An asparagine sits at the centre of this site, a polar side chain on a helix that also presents leucine, valine and isoleucine, with lysines close by. The target is an archaeal four helix bundle protein, and the binder is a nanobody. All structures and binding effects described here are computed, and none has been measured.

Target sequence: MNENYKIKVAENFMNFMYTLTERVQKRYSQTCAEITESEKLGVPKNLGLLEKKTHQIETLVFLNKSLNKLNKCILGY

Starting nanobody: QVQLVESGGGSVQAGGSLRLSCAASGNTGSVNAYGWFRQGPGKEREGVASIFTGVGFTYYTDSVKGRFTISQDNAKNTIYLQMNSLKPEDTAMYFCAGDGGSDDSANPFGGYDYWGRGTQVTVSS

Folding the sequences together gives this model.
């Protein structure tokens, strides 16, 4: 398999990873807004919403590390 | 090897503001995230804010949300922490840190390899 094909596959995967990251960032912002609104209204803490926020943060940290590794190994960063 | 040098610490009255700077040098292209940490008198070191270089998001510990802002100037290789509405409980030694990728932790405040010497922030009532 030639190097141009490997580079193109890697770029497509990188674009998918960036798209996924953007979607998770948007959902994280929505989750944070829900938590803030609940706090304004004096509603008791929603443990499920707090857990969702934690998972979104962990996902973003994981995606960040994965993207940086791919950039270094495949695209020469 | 990444070197981190903090500056901008000092003494302020409660309600005041300070801006901390962290100058990064060396192999900075390998850094996945920069963070600010603090250690108050008799307390354990805690994460304050992180900025993630690959995906560009920021994360804050709850006690500083809405008051502190982490930012980065890539052209100057400098990371900032803007601290507004300061409280006496923000009094601490503040450290800049960098995640060099030696740990695959998903903790936004975990896996930091590079550390500065710290800058003191003192907030009087």
């Amino acid at each position: 398999m030639n190097e141009n094909y490997k580079i193109k596959v890697a770029e497509n995967f990188m674009n998918f990873m960036y798209t996924l990251t953007e979607r998770v960032q948007k959902r994280y912002s929505q989750t944070c807004a829900e938590i803030t609104e609940s706090e304004k209204l004096g509603v008791p803490k929603n443990l499920g919403l707090l857990e969702k926020k934690t998972h979104q943060i962990e996902t973003l940290v994981f995606l960040n590390k994965s993207l940086n590794k791919l950039n270094k190994c495949i695209l020469g960063y | 090897q990444v070197q981190l040098v903090e500056s901008g610490g000092g003494s302020v009255q409660a309600g005041g503001s300070l801006r901390l700077s962290c100058a990064a040098s060396g192999n900075t292209g390998s850094v996945n995230a920069y963070g600010w940490f603090r250690q108050g008198p008799g307390k354990e070191r805690e994460g304050v804010a992180s900025i993630f270089t690959g995906v560009g998001f920021t994360y804050y510990t709850d006690s500083v949300k809405g008051r502190f802002t982490i930012s980065q100037d890539n052209a100057k290789n400098t990371i900032y922490l803007q601290m507004n509405s300061l409280k006496p409980e923000d009094t601490a030694m503040y450290f800049c840190a960098g995640d060099g990728g030696s740990d695959d932790s998903a903790n936004p405040f975990g896996g930091y390899d590079y550390w500065g010497r710290g800058t003191q922030v003192t907030v009087s009532s």

Residues are numbered sequentially along each chain, not by an antibody scheme. The central asparagine is target Asn64, which makes backbone hydrogen bonds with binder Asn32 in CDR1 and Gly54 and Val55 in CDR2. Binder Phe52, Phe57 and Tyr59 lie against target Val61, Leu60 and Ile57, respectively. From CDR3, Asp99 and Asp104 form salt bridges with target Lys65 and Lys69. Each candidate is built on the current lead, initially this design, and compared with it.

The first candidate carries G29Q, N32T, T53N and D104Q, and the predicted effect is neutral. Binder Thr32 still rests on target Asn68 but no longer hydrogen bonds to it, bonding only to Asn64. Binder Gln29 and Asn53 merely graze the target. In CDR3, Gln104 gives up the salt bridge to target Lys69, which suggests that this pairing is dispensable or compensated. The starting design remains the current lead.

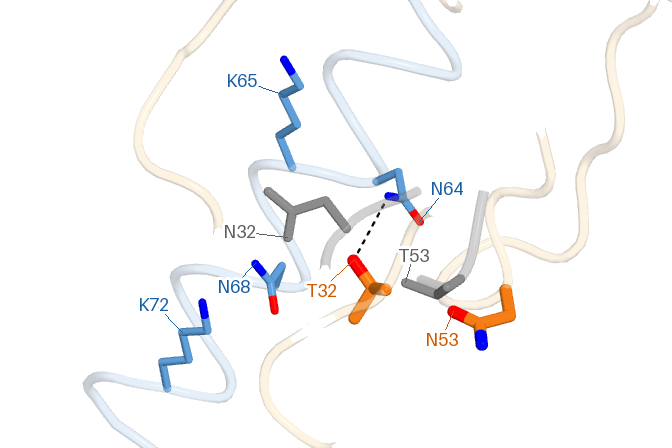
N32T and T53N near target Asn64 and Asn68, with old side chains gray, new ones orange and target residues blue. Only one of the repeated predictions is pictured each time, with dashes for its possible hydrogen bonds; some don't hold up in repeat predictions, and the text doesn't count them.

V55S, F57M, S105D and G111D together bring a large predicted loss. In the current lead, Val55 fits against target Thr21 and Asn64, and binder Phe57 covers target Leu60. In CDR3, Ser105 has a backbone hydrogen bond to target Lys65, while binder Gly111 has no lasting contact. The candidate cannot be placed reliably, so a loss of nonpolar surface in CDR2 is only a possible cause.

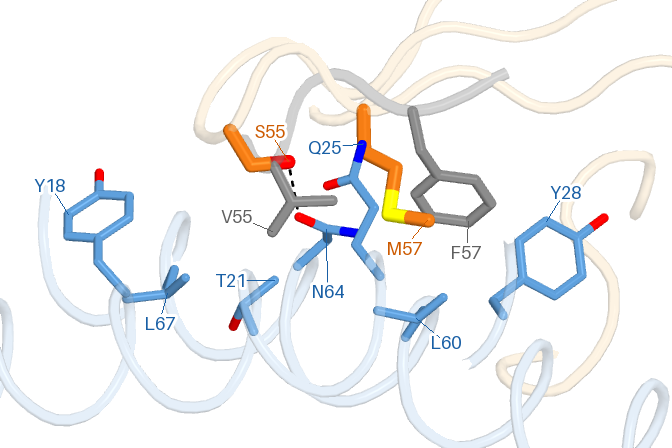
V55S and F57M with target Thr21, Gln25, Leu60 and Asn64.

With G54Y, F57R, D99F and D103I, the nanobody is expected to be a much weaker binder. No dependable complex emerges. The substitutions put a charge where a ring met target Leu60, and hydrocarbon where CDR3 aspartates met target Lys65. Either mismatch could matter, and neither can be separated from the added bulk at binder position 54.

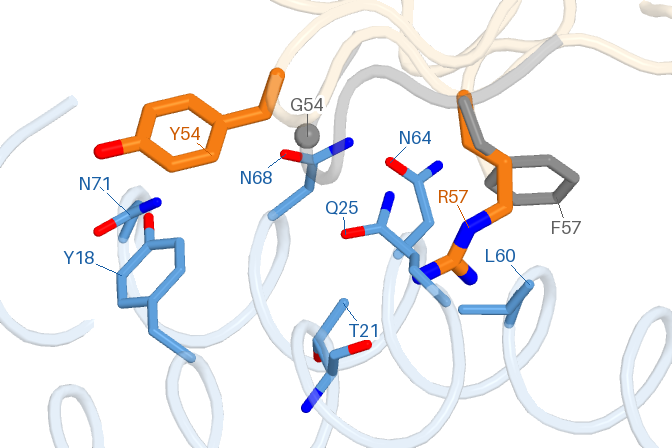
G54Y and F57R, overlaid on the earlier design's pose, near target Tyr18, Leu60 and Asn64.

T53D, G54F, S105D and N107G give a predicted gain. Binder Phe54 keeps the glycine's backbone hydrogen bond to target Asn64 and lays its ring across target Asn64, Leu67, Asn68 and Asn71. Binder positions 53 and 107 stay marginal, and Asp105 retains the backbone bond to target Lys65. Elsewhere, binder Asn32 shifts a hydrogen bond from target Asn68 to Asn64, and binder Phe57 reaches target Ile57. Surface buried by the new ring is the likeliest explanation, though it is not tested alone. All four substitutions pass into the current lead.

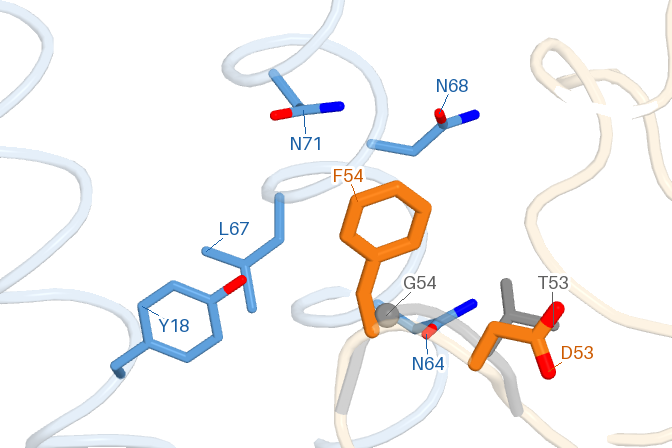
G54F and T53D beside target Asn64, Leu67, Asn68 and Asn71.

For S30A, F52R, D99W and G107D, the predicted effect is strongly negative. The binding geometry is uncertain, leaving the old contacts as the guide. Arginine replaces a ring seated on target Val61, and tryptophan cannot reproduce the salt bridge to target Lys65. These seem costlier than the changes at binder Ser30, which has a backbone bond to target Lys72, or at the binder's peripheral Gly107.

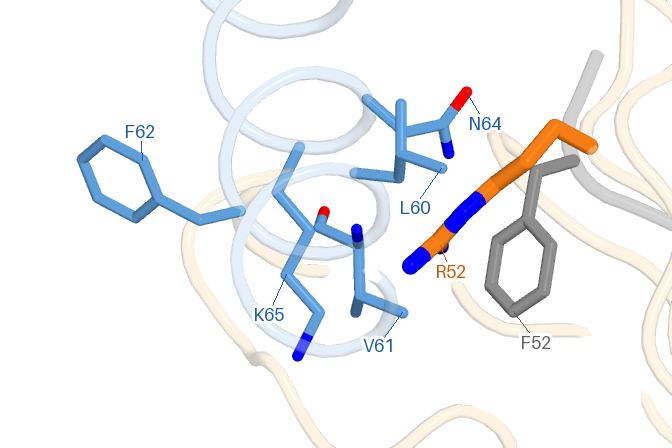
F52R, superimposed on the earlier design's pose, with target Val61, Asn64 and Lys65.

A candidate combining N32D, F52L, F54Y and F57L shows a large predicted loss. It alters three CDR2 rings that cover the target helix from Ile57 to Asn71, and puts a charge where binder Asn32 bonded to target Asn64. Without a trustworthy model of the complex, the loss cannot be assigned to any one of these.

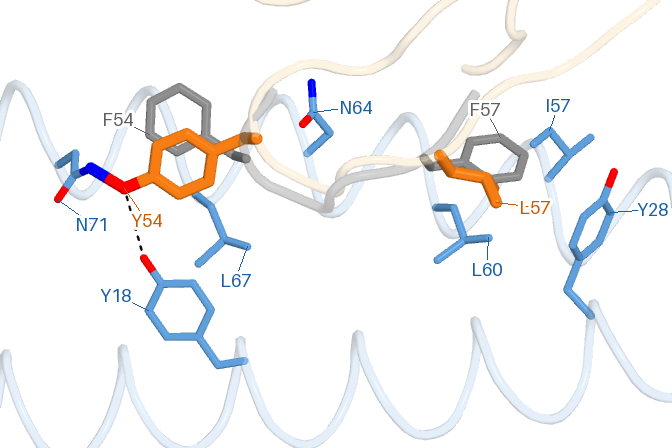
F54Y and F57L among target Tyr28, Leu60, Asn64 and Leu67.

N32L, F52W, F57W and D99E are expected to make a far weaker binder. No clear binding mode is found. Leucine lacks the amide with which binder Asn32 bonded to target Asn64, the tryptophans may crowd target Leu60 and Val61, and glutamate lengthens the side chain facing target Lys65. Preserving aromatic character and charge does not suffice in this combination.

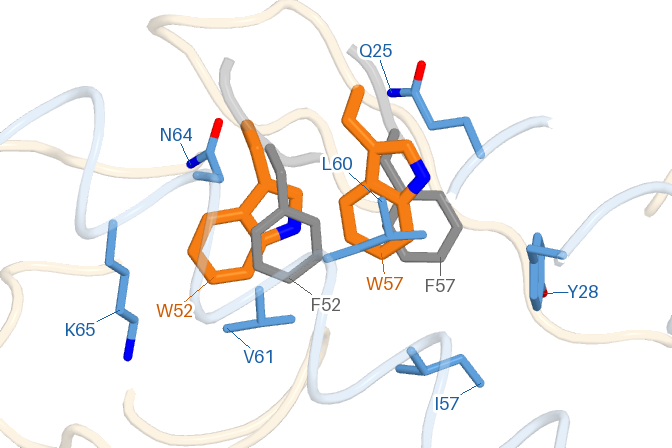
F57W and F52W with target Tyr28, Ile57, Leu60 and Val61.

The substitutions F52Y, Y59L, D103W and P108W produce a large predicted loss. Binder Tyr52 still meets target Val61 and Asn64, and binder Leu59 and Trp108 keep the contact with target Ile57. In CDR3, Trp103 spreads over target Phe62, Ser66 and Lys69, where aspartate only brushed Lys65. Binder Asn32 picks up target Lys65, while binder Phe57 leaves target Ile57. These contacts do not explain so large a loss, a reminder that added packing need not help.

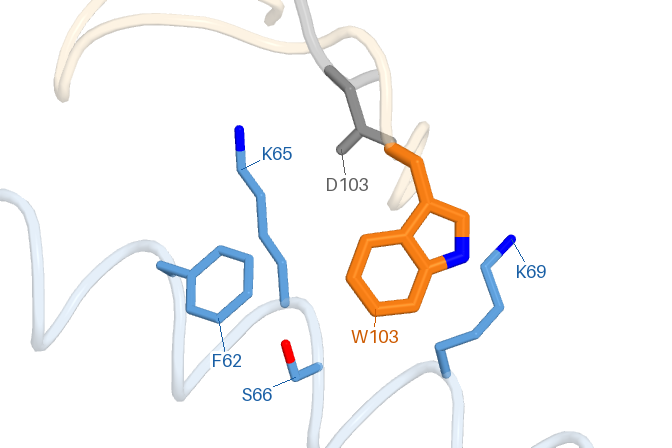
D103W beside target Phe62, Lys65, Ser66 and Lys69.

When N32F, F52I, D99E and D105T are combined, the predicted effect is strongly negative. The nanobody has no well-defined position on the target. A phenyl ring at binder position 32 cannot make the side-chain hydrogen bond to target Asn64, and branched isoleucine may cover target Val61 less well than a flat ring. Both CDR3 substitutions also alter partners of target Lys65.

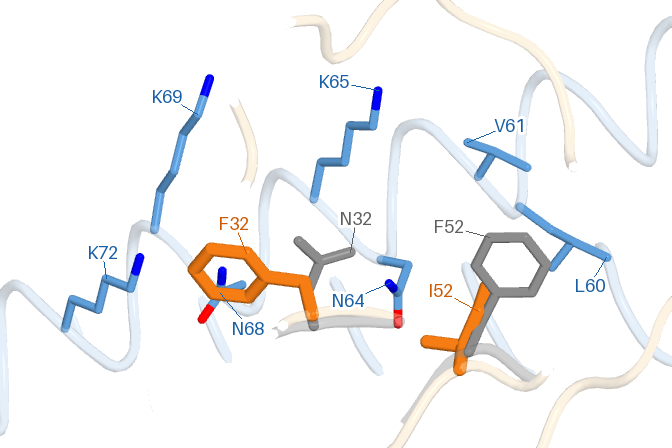
N32F and F52I, laid onto the earlier design's pose, near target Val61, Asn64 and Asn68.

N32I, F54E, S102G and G110A lead to a large predicted loss. The new contacts are unresolved, but binder Ser102 and Gly110 had little or no contact to lose. Suspicion falls on the other two substitutions, which remove an amide facing target Asn64 and replace the ring on target Leu67 with a carboxylate, a group that is costly to strip of water.

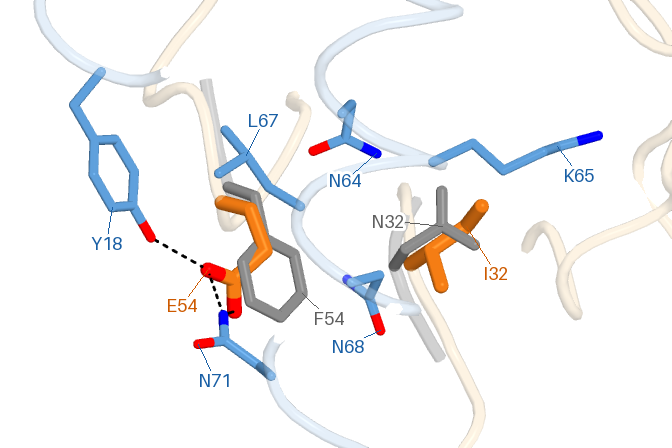
F54E and N32I with target Asn64, Leu67, Asn68 and Asn71.

Within CDR3, S102K, D103Q, D105Q and G107M leave predicted binding about the same. Binder Gln103 gains a backbone hydrogen bond to target Lys65 as binder position 105 loses one. The binder's Lys102 makes no steady contact, and its Met107 only skims target Val61, as glycine did. This stretch appears tolerant of different side chains, but the substitutions are not kept.

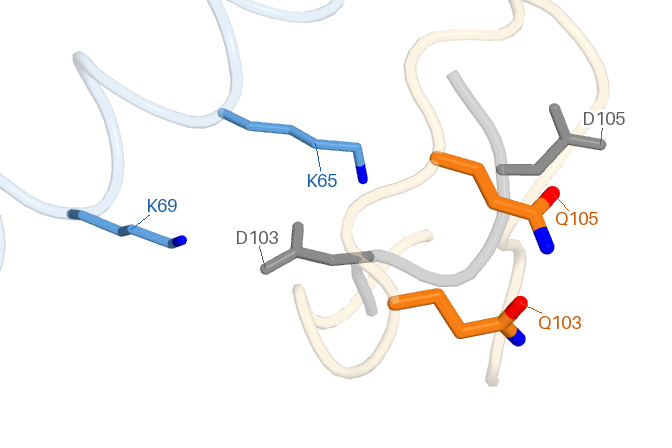
D105Q and D103Q near target Lys65 and Lys69.

The candidate with D53T, F54Y, V55S and F57M, all in CDR2, is expected to be a much weaker binder. Binder Thr53 stays peripheral. The binder's Tyr54 still lies on the helix, but its backbone bond moves from target Asn64 to Asn68. Binder Ser55 hydrogen bonds to target Asn64, yet loses valine's packing on target Thr21 and Leu63 and its backbone bond to Gln25. Binder Met57 leaves target Tyr28, Ile57 and Leu60 for Thr21, and binder Asn32 loses its bonds to target Asn64. Changed packing seems to pull the hydrogen-bond network out of register.

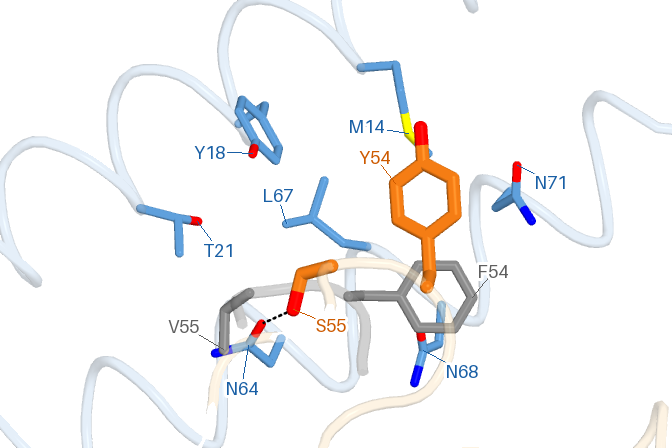
F54Y and V55S among target Met14, Thr21, Asn64 and Asn68.

F52Y, D53S, D99W and S102Y result in a large predicted loss. No credible pose is obtained. Binder positions 53 and 102 had little or no contact, so the likelier causes are removal of the salt bridge to target Lys65 and the hydroxyl added to the ring on target Val61.

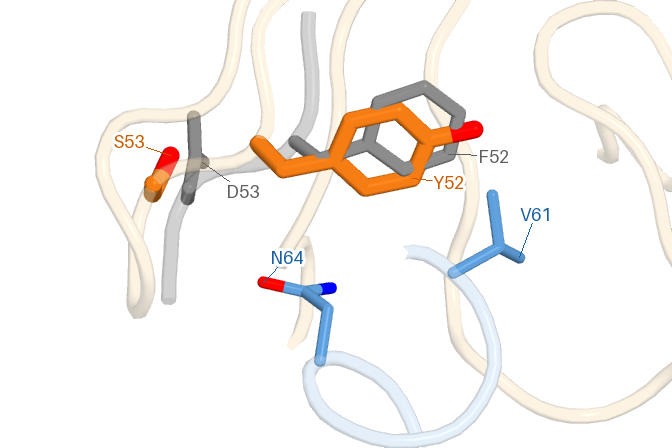
F52Y and D53S beside target Val61 and Asn64.

For A33D, D53S, F54W and P108G, the predicted effect is sharply negative. The complex is too uncertain to read. Binder Ala33, in CDR1, lay at the fringe of target Asn64, where a charge may be unwelcome. Tryptophan may also overfill the space used by binder Phe54, while glycine removes a rigid CDR3 proline that rested on target Ile57.

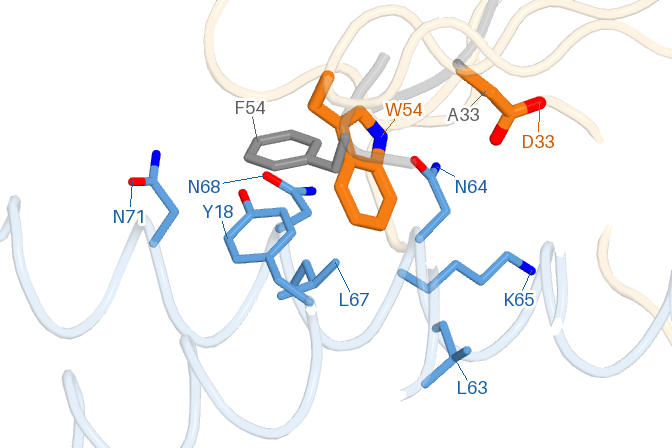
F54W and A33D, overlaid on the earlier design's pose, with target Tyr18, Asn64 and Leu67.

Y59T, S102R, D105R and A106Y are expected to give a weaker binder. In CDR3, Tyr106 now leans on target Phe62, where alanine only brushed Glu58 and Val61. Binder Arg105 keeps the backbone bond to target Lys65, and binder Arg102 stays clear. The shorter Thr59 in CDR2, however, almost loses hold of target Ile57. That lost cover may outweigh the new ring contact, perhaps along with added positive charge near the target's lysines.

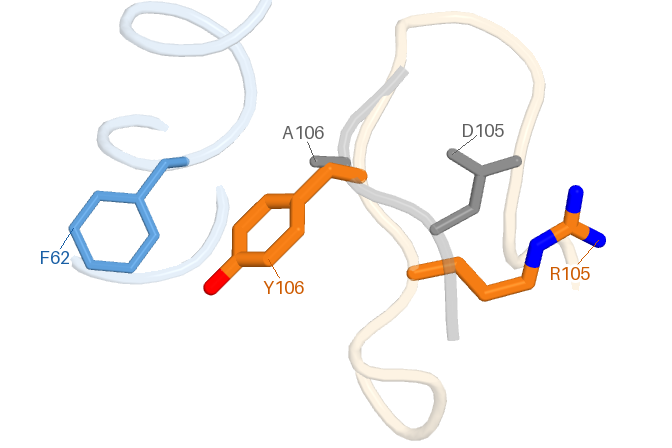
A106Y and D105R with target Phe62.

With G29R, F57L, G107R and G110L, the predicted effect is positive. In CDR1, Arg29 reaches target Tyr77, whereas glycine only grazed Asn68. Binder Leu57 keeps target Tyr28 and Leu60 but releases Ile57, while the binder's Arg107 and Leu110 touch only lightly. Binder Phe54 adds target Met14, and binder Val55 adds target Leu60. Binder Asn32 returns a hydrogen bond from target Asn64 to Asn68, and binder Asp105 loses its backbone bond to target Lys65. The gain may reflect the new edge contact or closer seating of CDR2. This candidate becomes the current lead, with all four substitutions retained.

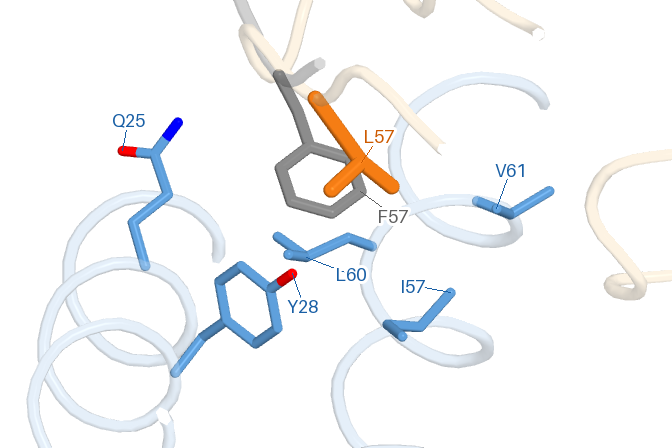
F57L near target Tyr28, Ile57 and Leu60.

Introducing tyrosines through R29Y, A33Y, F54Y and V55Y gives a large predicted loss. The candidate finds no reliable placement. In the current lead, Val55 nestles among target Thr21, Leu60, Leu63 and Asn64, and binder Ala33 and Phe54 border the same asparagine. Crowding there is a plausible cause, although the arginine on target Tyr77 is replaced as well.

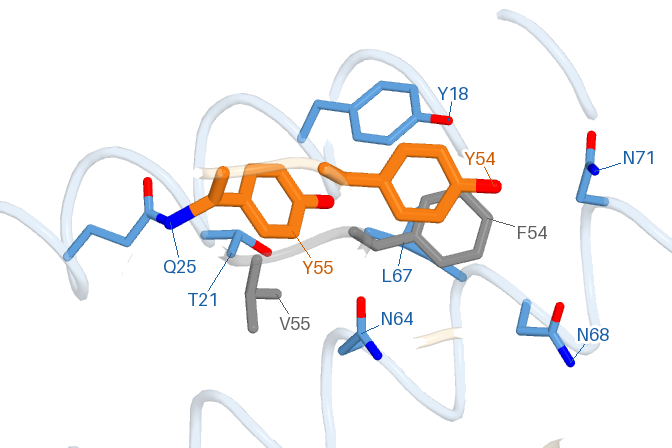
F54Y and V55Y with target Tyr18, Thr21, Gln25 and Asn64.

A nanobody bearing F52R, L57K, D99M and G101L is expected to be a far weaker binder. Its pose is undetermined. Positive charges replace nonpolar partners of target Val61, Tyr28 and Leu60, and the salt bridge to target Lys65 becomes impossible, all of which may contribute. Leucine also adds bulk where binder Gly101 skirted target Lys69 and Lys72.

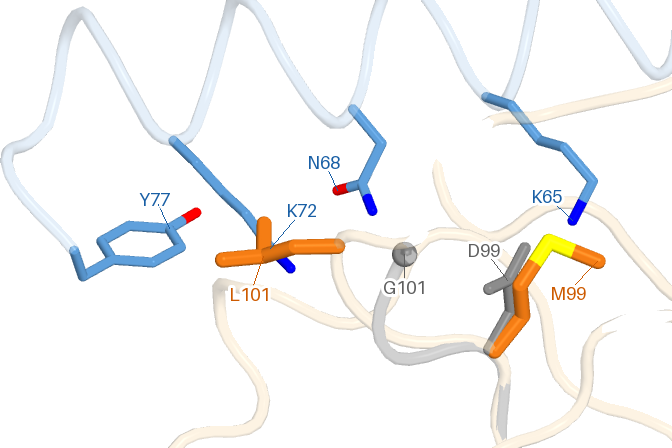
G101L and D99M, placed on the earlier design's pose, near target Lys65, Asn68 and Lys72.

The best design overall carries G29R, T53D, G54F, F57L, S105D, N107R and G110L relative to the start. It is expected to be a much stronger binder than the starting nanobody, and its interface is predicted with moderate confidence.

Final nanobody: QVQLVESGGGSVQAGGSLRLSCAASGNTRSVNAYGWFRQGPGKEREGVASIFDFVGLTYYTDSVKGRFTISQDNAKNTIYLQMNSLKPEDTAMYFCAGDGGSDDDARPFLGYDYWGRGTQVTVSS

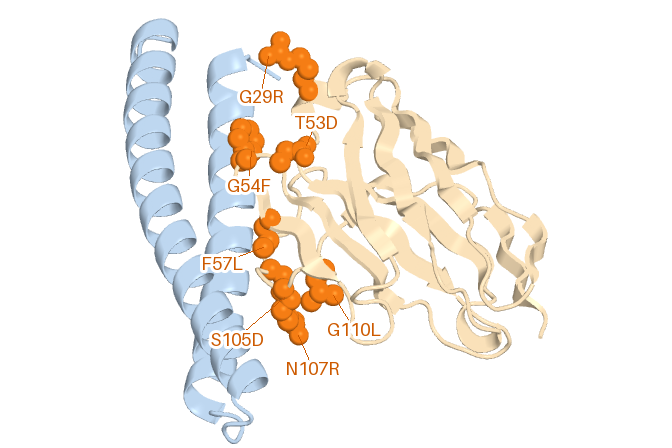
The whole final complex, with the target pale blue, the binder pale orange and side chains that differ from the start as orange spheres.

The predictions favor a binder that hydrogen bonds to target Asn64 and surrounds it with closely fitted nonpolar side chains. CDR2 carries most of this interface: phenylalanines at 52 and 54, compact valine at 55, leucine or phenylalanine at 57, and tyrosine at 59 over target Ile57. They also favor a small, neutral, polar residue at binder position 32, either asparagine or threonine, and binder Asp99 opposite target Lys65. Arginine at binder position 29 may usefully extend the interface to target Tyr77, while binder positions 102 to 105 and 107 accept more variety.

The predictions disfavor charges on the CDR2 packing face, serine or tyrosine at binder position 55, and hydrophobic or acidic residues at binder position 32. Every candidate that replaces binder Phe52, Phe54 or Asp99, even with a close chemical relative, shows a large predicted loss. Because the substitutions always come in groups, these preferences are inferences from recurring patterns.